Target, a KilA-N domain-containing protein from Gammaproteobacteria: MNIIKFDFKGHQVGFNDDGWINATEAASRFGKRPNDWLILPDTVNYINALESTYQKIPYVKTSRARKDRGGGTWIHPKLAVRFARWLSVDFEIWCRAT

Starting antibody Fv, heavy and light variable domains: VH: EVQLVQSGAEVKKPGASVKVSCKASGYIFTYFYMYWVRQAPGQGLEWIGEIDIQEDETNFNEKFKSRATLTVDTSTSTAYLELSSLRSEDTAVYYCARGPELDYWGQGTLVTVSS VL: DIQMTQSPSSLSASVGDRVTITCKASQNVDDDLAWFQQKPGKAPKGLIRSGSRRFSGVPSRFSGSGSGTDFTLTISSLQPEDFATYYCQQNYDDSVTFGQGTKVEIK

The predicted pose of the binder on its target:
Amino acid sequence: MNIIKFDFKGHQVGFNDDGWINATEAASRFGKRPNDWLILPDTVNYINALESTYQKIPYVKTSRARKDRGGGTWIHPKLAVRFARWLSVDFEIWCRAT
Amino acid sequence: EVQLVQSGAEVKKPGASVKVSCKASGYIFTYFYMYWVRQAPGQGLEWIGEIDIQEDETNFNEKFKSRATLTVDTSTSTAYLELSSLRSEDTAVYYCARGPELDYWGQGTLVTVSS
Amino acid sequence: DIQMTQSPSSLSASVGDRVTITCKASQNVDDDLAWFQQKPGKAPKGLIRSGSRRFSGVPSRFSGSGSGTDFTLTISSLQPEDFATYYCQQNYDDSVTFGQGTKVEIK
């Protein structure tokens, strides 16, 4: 897995070749974790809608690997903007431009 | 709300096998690991193993590797631990817990192994 | 295998006391260290993850510090509901081990 780092306000945020975002890395900046977002009913409903509308694929992948080898929770591009909105308005806008 | 509901208590004889179930609800089952941890009476916590449900890959504590099997049924959002060749030392409460951060735990399943 | 050693094995303290529990790893675990609380007859409950980060809903009197091999759980002002056994847990690489536990008794 190739990881490309982009700078957001002095913090690096990792993306893979398919545009997935390292949500663990991004959320840690805000003192949050993706797992707290993934249990929200609205998030579950949104993921189910993605599966029915587009593709029945995983939109979230969790890796137990070490942080420097891509460990953490990774989020598909179609879900990433909604995740970013949960973190902050500024981060959401940045993700949309990327 | 997230819930992990385990199967009921079991009494087994030495040499038998046991299969404990753990039904998950309130989250997307395949997005997380499932861990299995046990606790003998009056003792501490002991990791048995984990399963990456999305990739169907397992990793075990070496102590249990030859006797433990972790499986899932994604259609029912249920994880299973099977432990074979039971001994009295296997008497414990067996827990499932959602991984990798173990943020939600099942209620525990008491397995008693006695002759 | 990475061994996790907690100190002390048990302690008694009064409400309002500052309680410190330590956990030593036999080798480096970076910050892949968590703390759990367990009350009799109940499943463990997560307190601290990643060495120092509280799980959602955990009171601020619980704090974690350390990295590498030496970690500390601190309860800044002990409350009656904090009677429990506390476990550290490492999740570094492909192994998981728990400390042996520290029983905290409220006097």

The site includes a positively charged group of target loop residues (K32, R33, R64, R66, K67), a helical surface (N35, L38, I39, I47), and a loop running into a strand (P58 to T62). Antibody residues are called heavy or light and numbered sequentially along each chain. All structures and binding effects here are computed, not measured. Each variant is compared with the baseline, the best design so far, initially the starting Fv.

Q: In CDR-H1, heavy G26 grazes target I39, while in CDR-H3, heavy D103 rests against target R33 in a salt bridge. What do G26L and D103S do together?

A: The pair is predicted to be neutral, and the baseline stays. Heavy L26 still only grazes I39. Heavy S103 hydrogen-bonds to R33, which may partly replace the salt bridge.

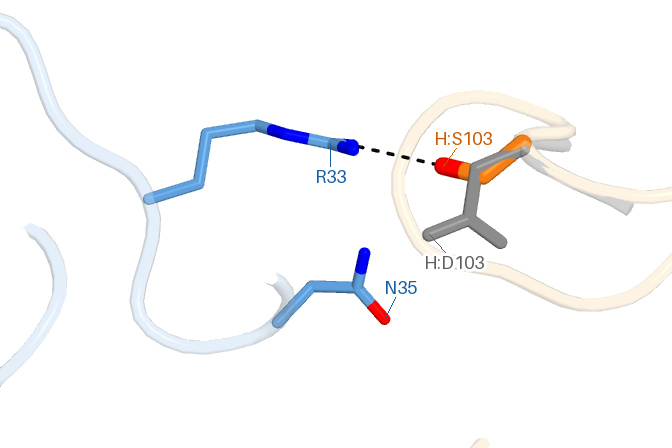
Heavy D103S near target R33 and N35, with the old side chain gray, the new one orange and target residues blue. Dashes in these pictures mark polar contacts in a single prediction; the discussion ignores those that don't recur across predictions.

Q: Heavy Y33 in CDR-H1 lies against target T62 and R64. Light R49, in the framework, presses against target R33, positive beside positive. What follows from heavy Y33F with light R49D?

A: Computed binding goes up, and both replacements enter the baseline. Heavy F33 keeps the same partners without the hydroxyl. Light D49 forms a salt bridge with R33, although light R53 now sits against that arginine. Relieving repulsion at light 49 is a plausible reason, but the two effects are not separated.

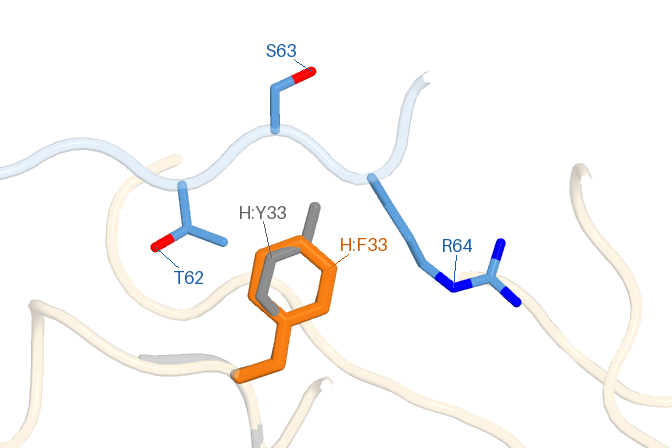
Heavy Y33F beside target T62, S63 and R64.

Q: Heavy Y31 in CDR-H1 contacts target I47 and V60 and hydrogen-bonds to the backbone of target Y59. How does Y31N fare?

A: This variant is less likely to bind, by the model, and is dropped. Asparagine keeps V60 and a main-chain hydrogen bond to target T62, but loses I47 and Y59. The light D49 salt bridge also disappears. Tyrosine probably suits this spot because its ring covers nonpolar surface while reaching a polar partner.

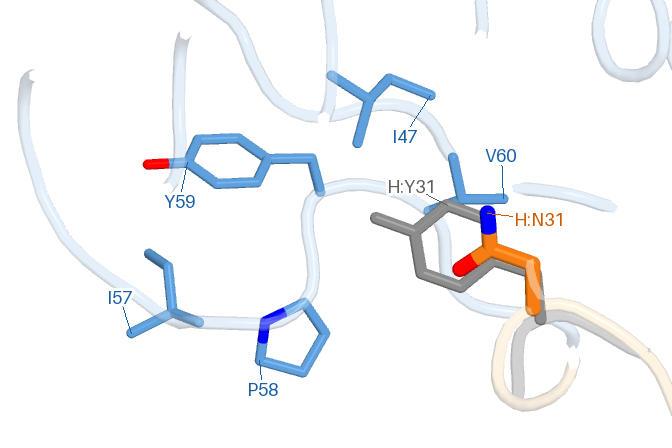
Heavy Y31N among target I47, I57, P58, Y59 and V60.

Q: Light D49 pairs with target R33, and light N91 in CDR-L3 hydrogen-bonds to target R64. What happens with D49N and N91L?

A: Computed binding holds about level, so the baseline stands. Both new side chains only brush their former partners. This suggests that avoiding a positive charge at light 49 may matter more than making a salt bridge.

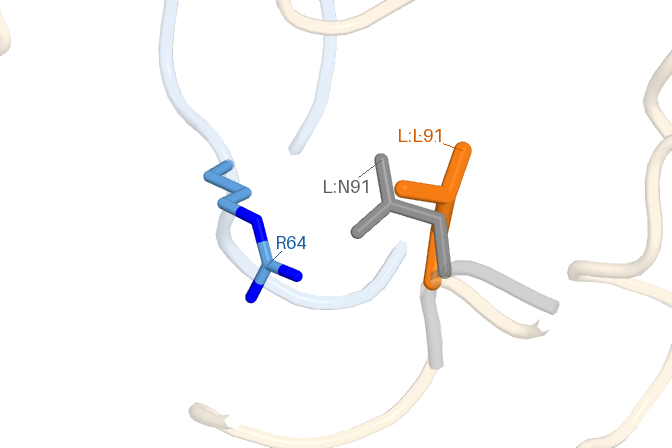
Light N91L beside target R64.

Q: Light D94 in CDR-L3 has only a glancing contact with target R64. Does D94N change anything?

A: The replacement is predicted to be neutral and is not kept. Asparagine is just as marginal, so the charge probably contributes little from there.

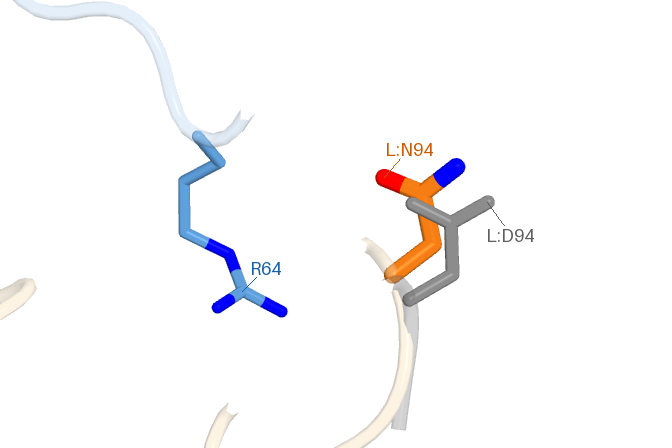
Light D94N near target R64.

Q: Heavy E50 in CDR-H2 lies along target R64 in a salt bridge. Heavy R98 in CDR-H3 skims target N35 and I39. What about E50D with R98S?

A: The model makes this variant more likely to bind, and it becomes the baseline. The shorter D50 keeps the salt bridge, while S98 has no lasting target contact. Heavy F32 gains target I39, and heavy D103 meets N35, though it also nears the like-charged target D36. A few other contacts are lost. Removing a bulky positive residue may help the loops settle against the helix, but either replacement could be responsible.

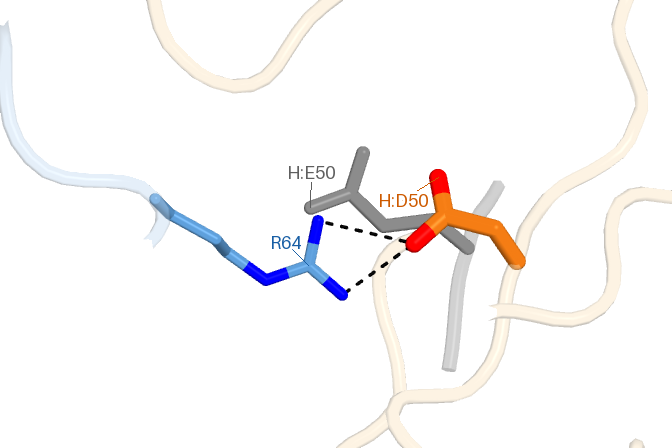
Heavy E50D facing target R64.

Q: Light D32 in CDR-L1 makes a salt bridge with target K67. What does the longer acid of D32E do?

A: Predicted binding is essentially unchanged, and D32 stays. Glutamate touches K67 without the salt bridge, so that particular pairing appears dispensable.

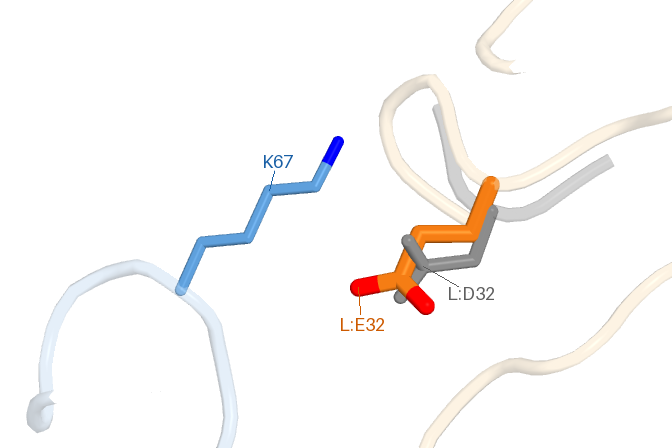
Light D32E beside target K67.

Q: Heavy D52 in CDR-H2 grazes target T62 and R64. Light R53 in CDR-L2 leans on target K32 and R33, despite their shared charge, and hydrogen-bonds to the K32 backbone. What comes of heavy D52E with light R53G?

A: Computed binding goes down, and neither is kept. Heavy E52 only brushes T62, and light G53 leaves the interface. Light D49 loses its salt bridge, although light D94 gains one with R64. The cost could come from glycine loosening its loop or from the longer acid fitting poorly.

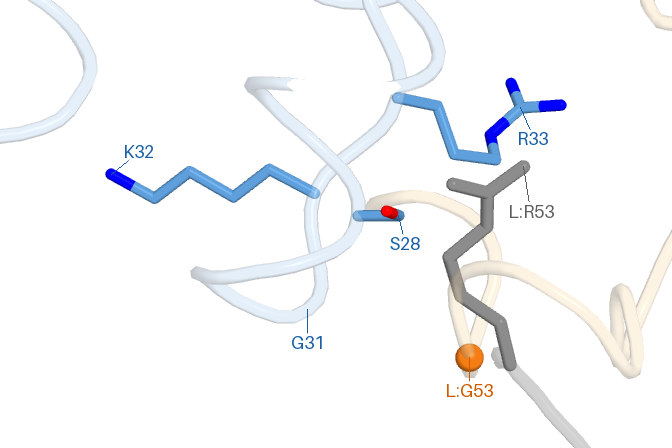
Light R53G near target S28, G31, K32 and R33.

Q: Heavy Y104 in CDR-H3 rests on target I39. What is the effect of Y104K?

A: It is predicted to be neutral, leaving the baseline as it is. Lysine makes no stable contact and heavy F32 also loses I39, while heavy I28 gains target V44. Covering I39 seems optional, or the new contact compensates.

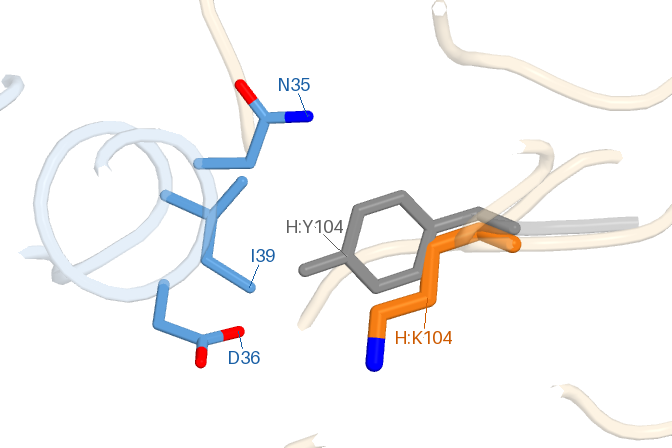
Heavy Y104K near target N35, D36 and I39.

Q: Heavy F33 lies against target T62 and R64, and heavy I51 in CDR-H2 just reaches R64. How do F33S and I51D fare?

A: The pair is predicted to be deleterious and is discarded. Neither new residue holds a target contact. Serine probably cannot fill the space of the ring, though an acid replacing the nonpolar I51 could also disturb CDR-H2.

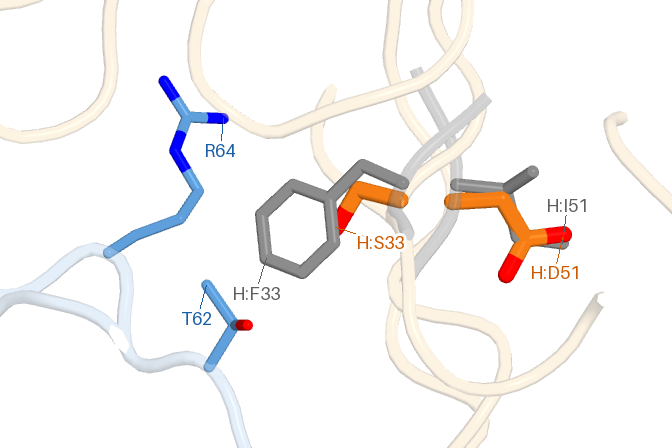
Heavy F33S and I51D near target T62 and R64.

Q: Heavy F33 contacts target T62 and R64, both of which heavy D52 also grazes. What if they become F33R and D52N?

A: By the model, binding becomes less likely, so the baseline is retained. Heavy R33 lies against target R64 but lacks the T62 contact, and N52 has no steady partner. Heavy F32 and D103 lose contacts with the helix, while heavy Y31 gains some elsewhere. Adding a positive charge and removing a negative one beside R64 is probably unfavorable, though the share of each is unknown.

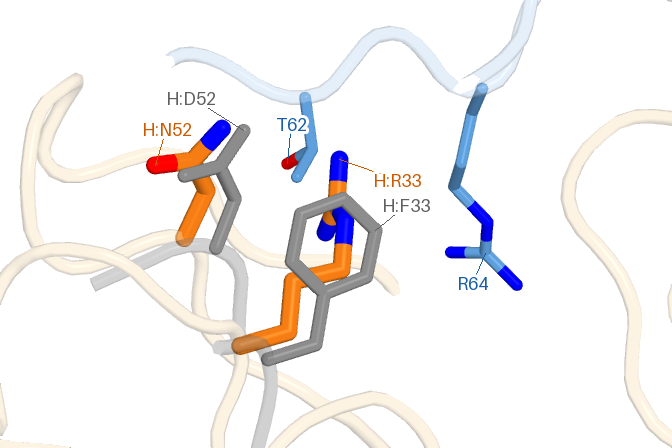
Heavy F33R and D52N near target T62 and R64.

Q: Heavy F32 in CDR-H1 covers target N35, L38 and I39, and heavy P100 in CDR-H3 touches N35. What results from F32I with P100N?

A: Computed binding hardly moves, and neither is adopted. Both new residues make only faint contacts, while heavy Y31 settles against target P58 and Y59. That gain may offset the loss at the helix.

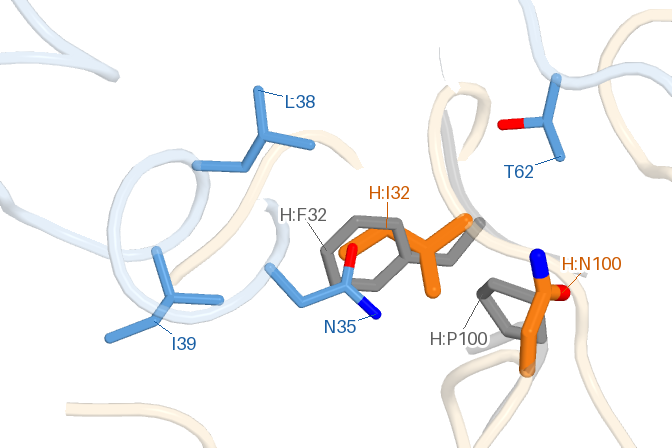
Heavy F32I and P100N among target N35, L38, I39 and T62.

Q: Heavy D50 forms a salt bridge with target R64. What does the uncharged amide of D50Q do?

A: Down goes computed binding, and D50 stays. Glutamine merely brushes R64, and the hydrogen bond from light Y92 to target R66 is among the other losses. Both aspartate and glutamate make the salt bridge, so negative charge is probably what this position needs.

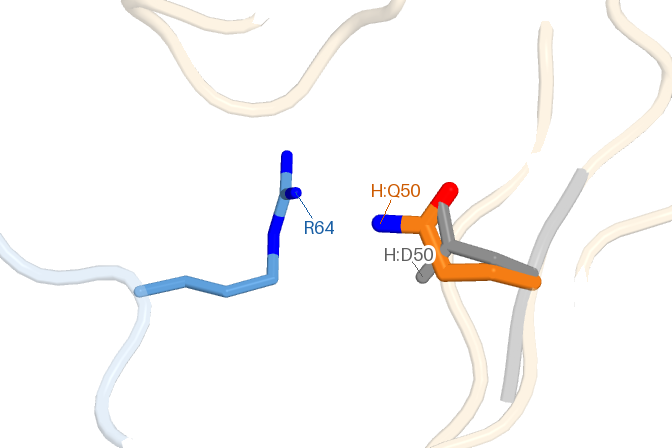
Heavy D50Q facing target R64.

Q: Heavy P100 touches target N35, and light R53 lies against target K32 and R33. How does heavy P100Q with light R53S turn out?

A: The combination is predicted to be neutral and is not carried forward. Heavy Q100 contacts target T62 and hydrogen-bonds to target T73, while light S53 loses touch with the target. Either a gain cancels a loss, or neither matters much.

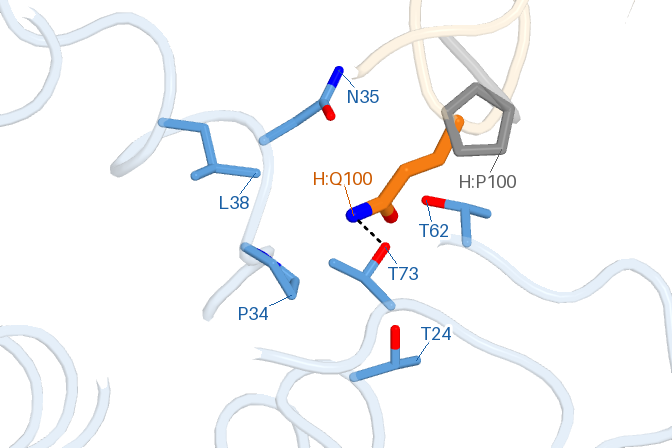
Heavy P100Q among target T24, P34, N35, L38, T62 and T73.

Q: Heavy P100 sits against target N35 with no polar side-chain group to offer. What does P100T do alone?

A: This replacement is predicted to be beneficial and joins the baseline. Threonine hydrogen-bonds to N35 and fits against target T62, and heavy D103 is no longer close to target D36. Its short, branched, polar side chain seems suited to serving both N35 and T62, which neither asparagine nor glutamine does in the paired variants.

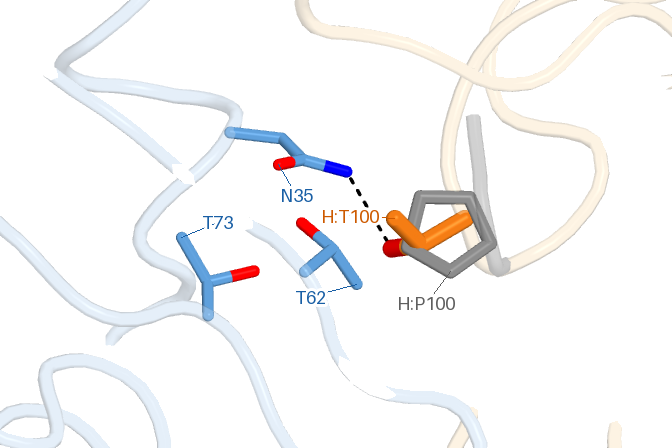
Heavy P100T among target N35, T62 and T73.

The best design overall carries heavy Y33F, E50D, R98S and P100T with light R49D. It is predicted to be far more likely to bind than the starting Fv, and its modelled interface is confident.

Final Fv: VH: EVQLVQSGAEVKKPGASVKVSCKASGYIFTYFFMYWVRQAPGQGLEWIGDIDIQEDETNFNEKFKSRATLTVDTSTSTAYLELSSLRSEDTAVYYCASGTELDYWGQGTLVTVSS VL: DIQMTQSPSSLSASVGDRVTITCKASQNVDDDLAWFQQKPGKAPKGLIDSGSRRFSGVPSRFSGSGSGTDFTLTISSLQPEDFATYYCQQNYDDSVTFGQGTKVEIK

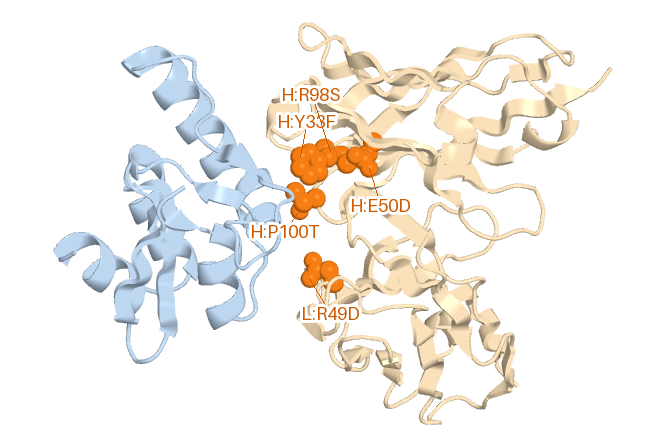
The whole final complex, with the target pale blue, the binder pale orange and side chains that differ from the start as orange spheres.

The predictions favor an acid at heavy 50 to pair with target R64, and a tyrosine at heavy 31 to span target I47, V60 and the Y59 backbone. They also favor threonine at heavy 100, between target N35 and T62. Each of these preferences rests on a single replacement.

Paired replacements give softer support for an aromatic ring at heavy 33 against target T62 and R64, an acidic or neutral residue at light 49 facing target R33, and a small uncharged residue at heavy 98. Heavy 32, 103 and 104 and light 32, 91 and 94 appear tolerant of the changes tried.

The predictions argue against shrinking the rings at heavy 31 and 33, neutralizing heavy 50, or placing arginine at heavy 33 or light 49. Heavy 52 calls for caution, since both variants that alter it lower computed binding, though each has another replacement. Positive charge seems to depend on placement, because light R53 remains beside target R33 in the best design, hydrogen-bonded to the K32 backbone.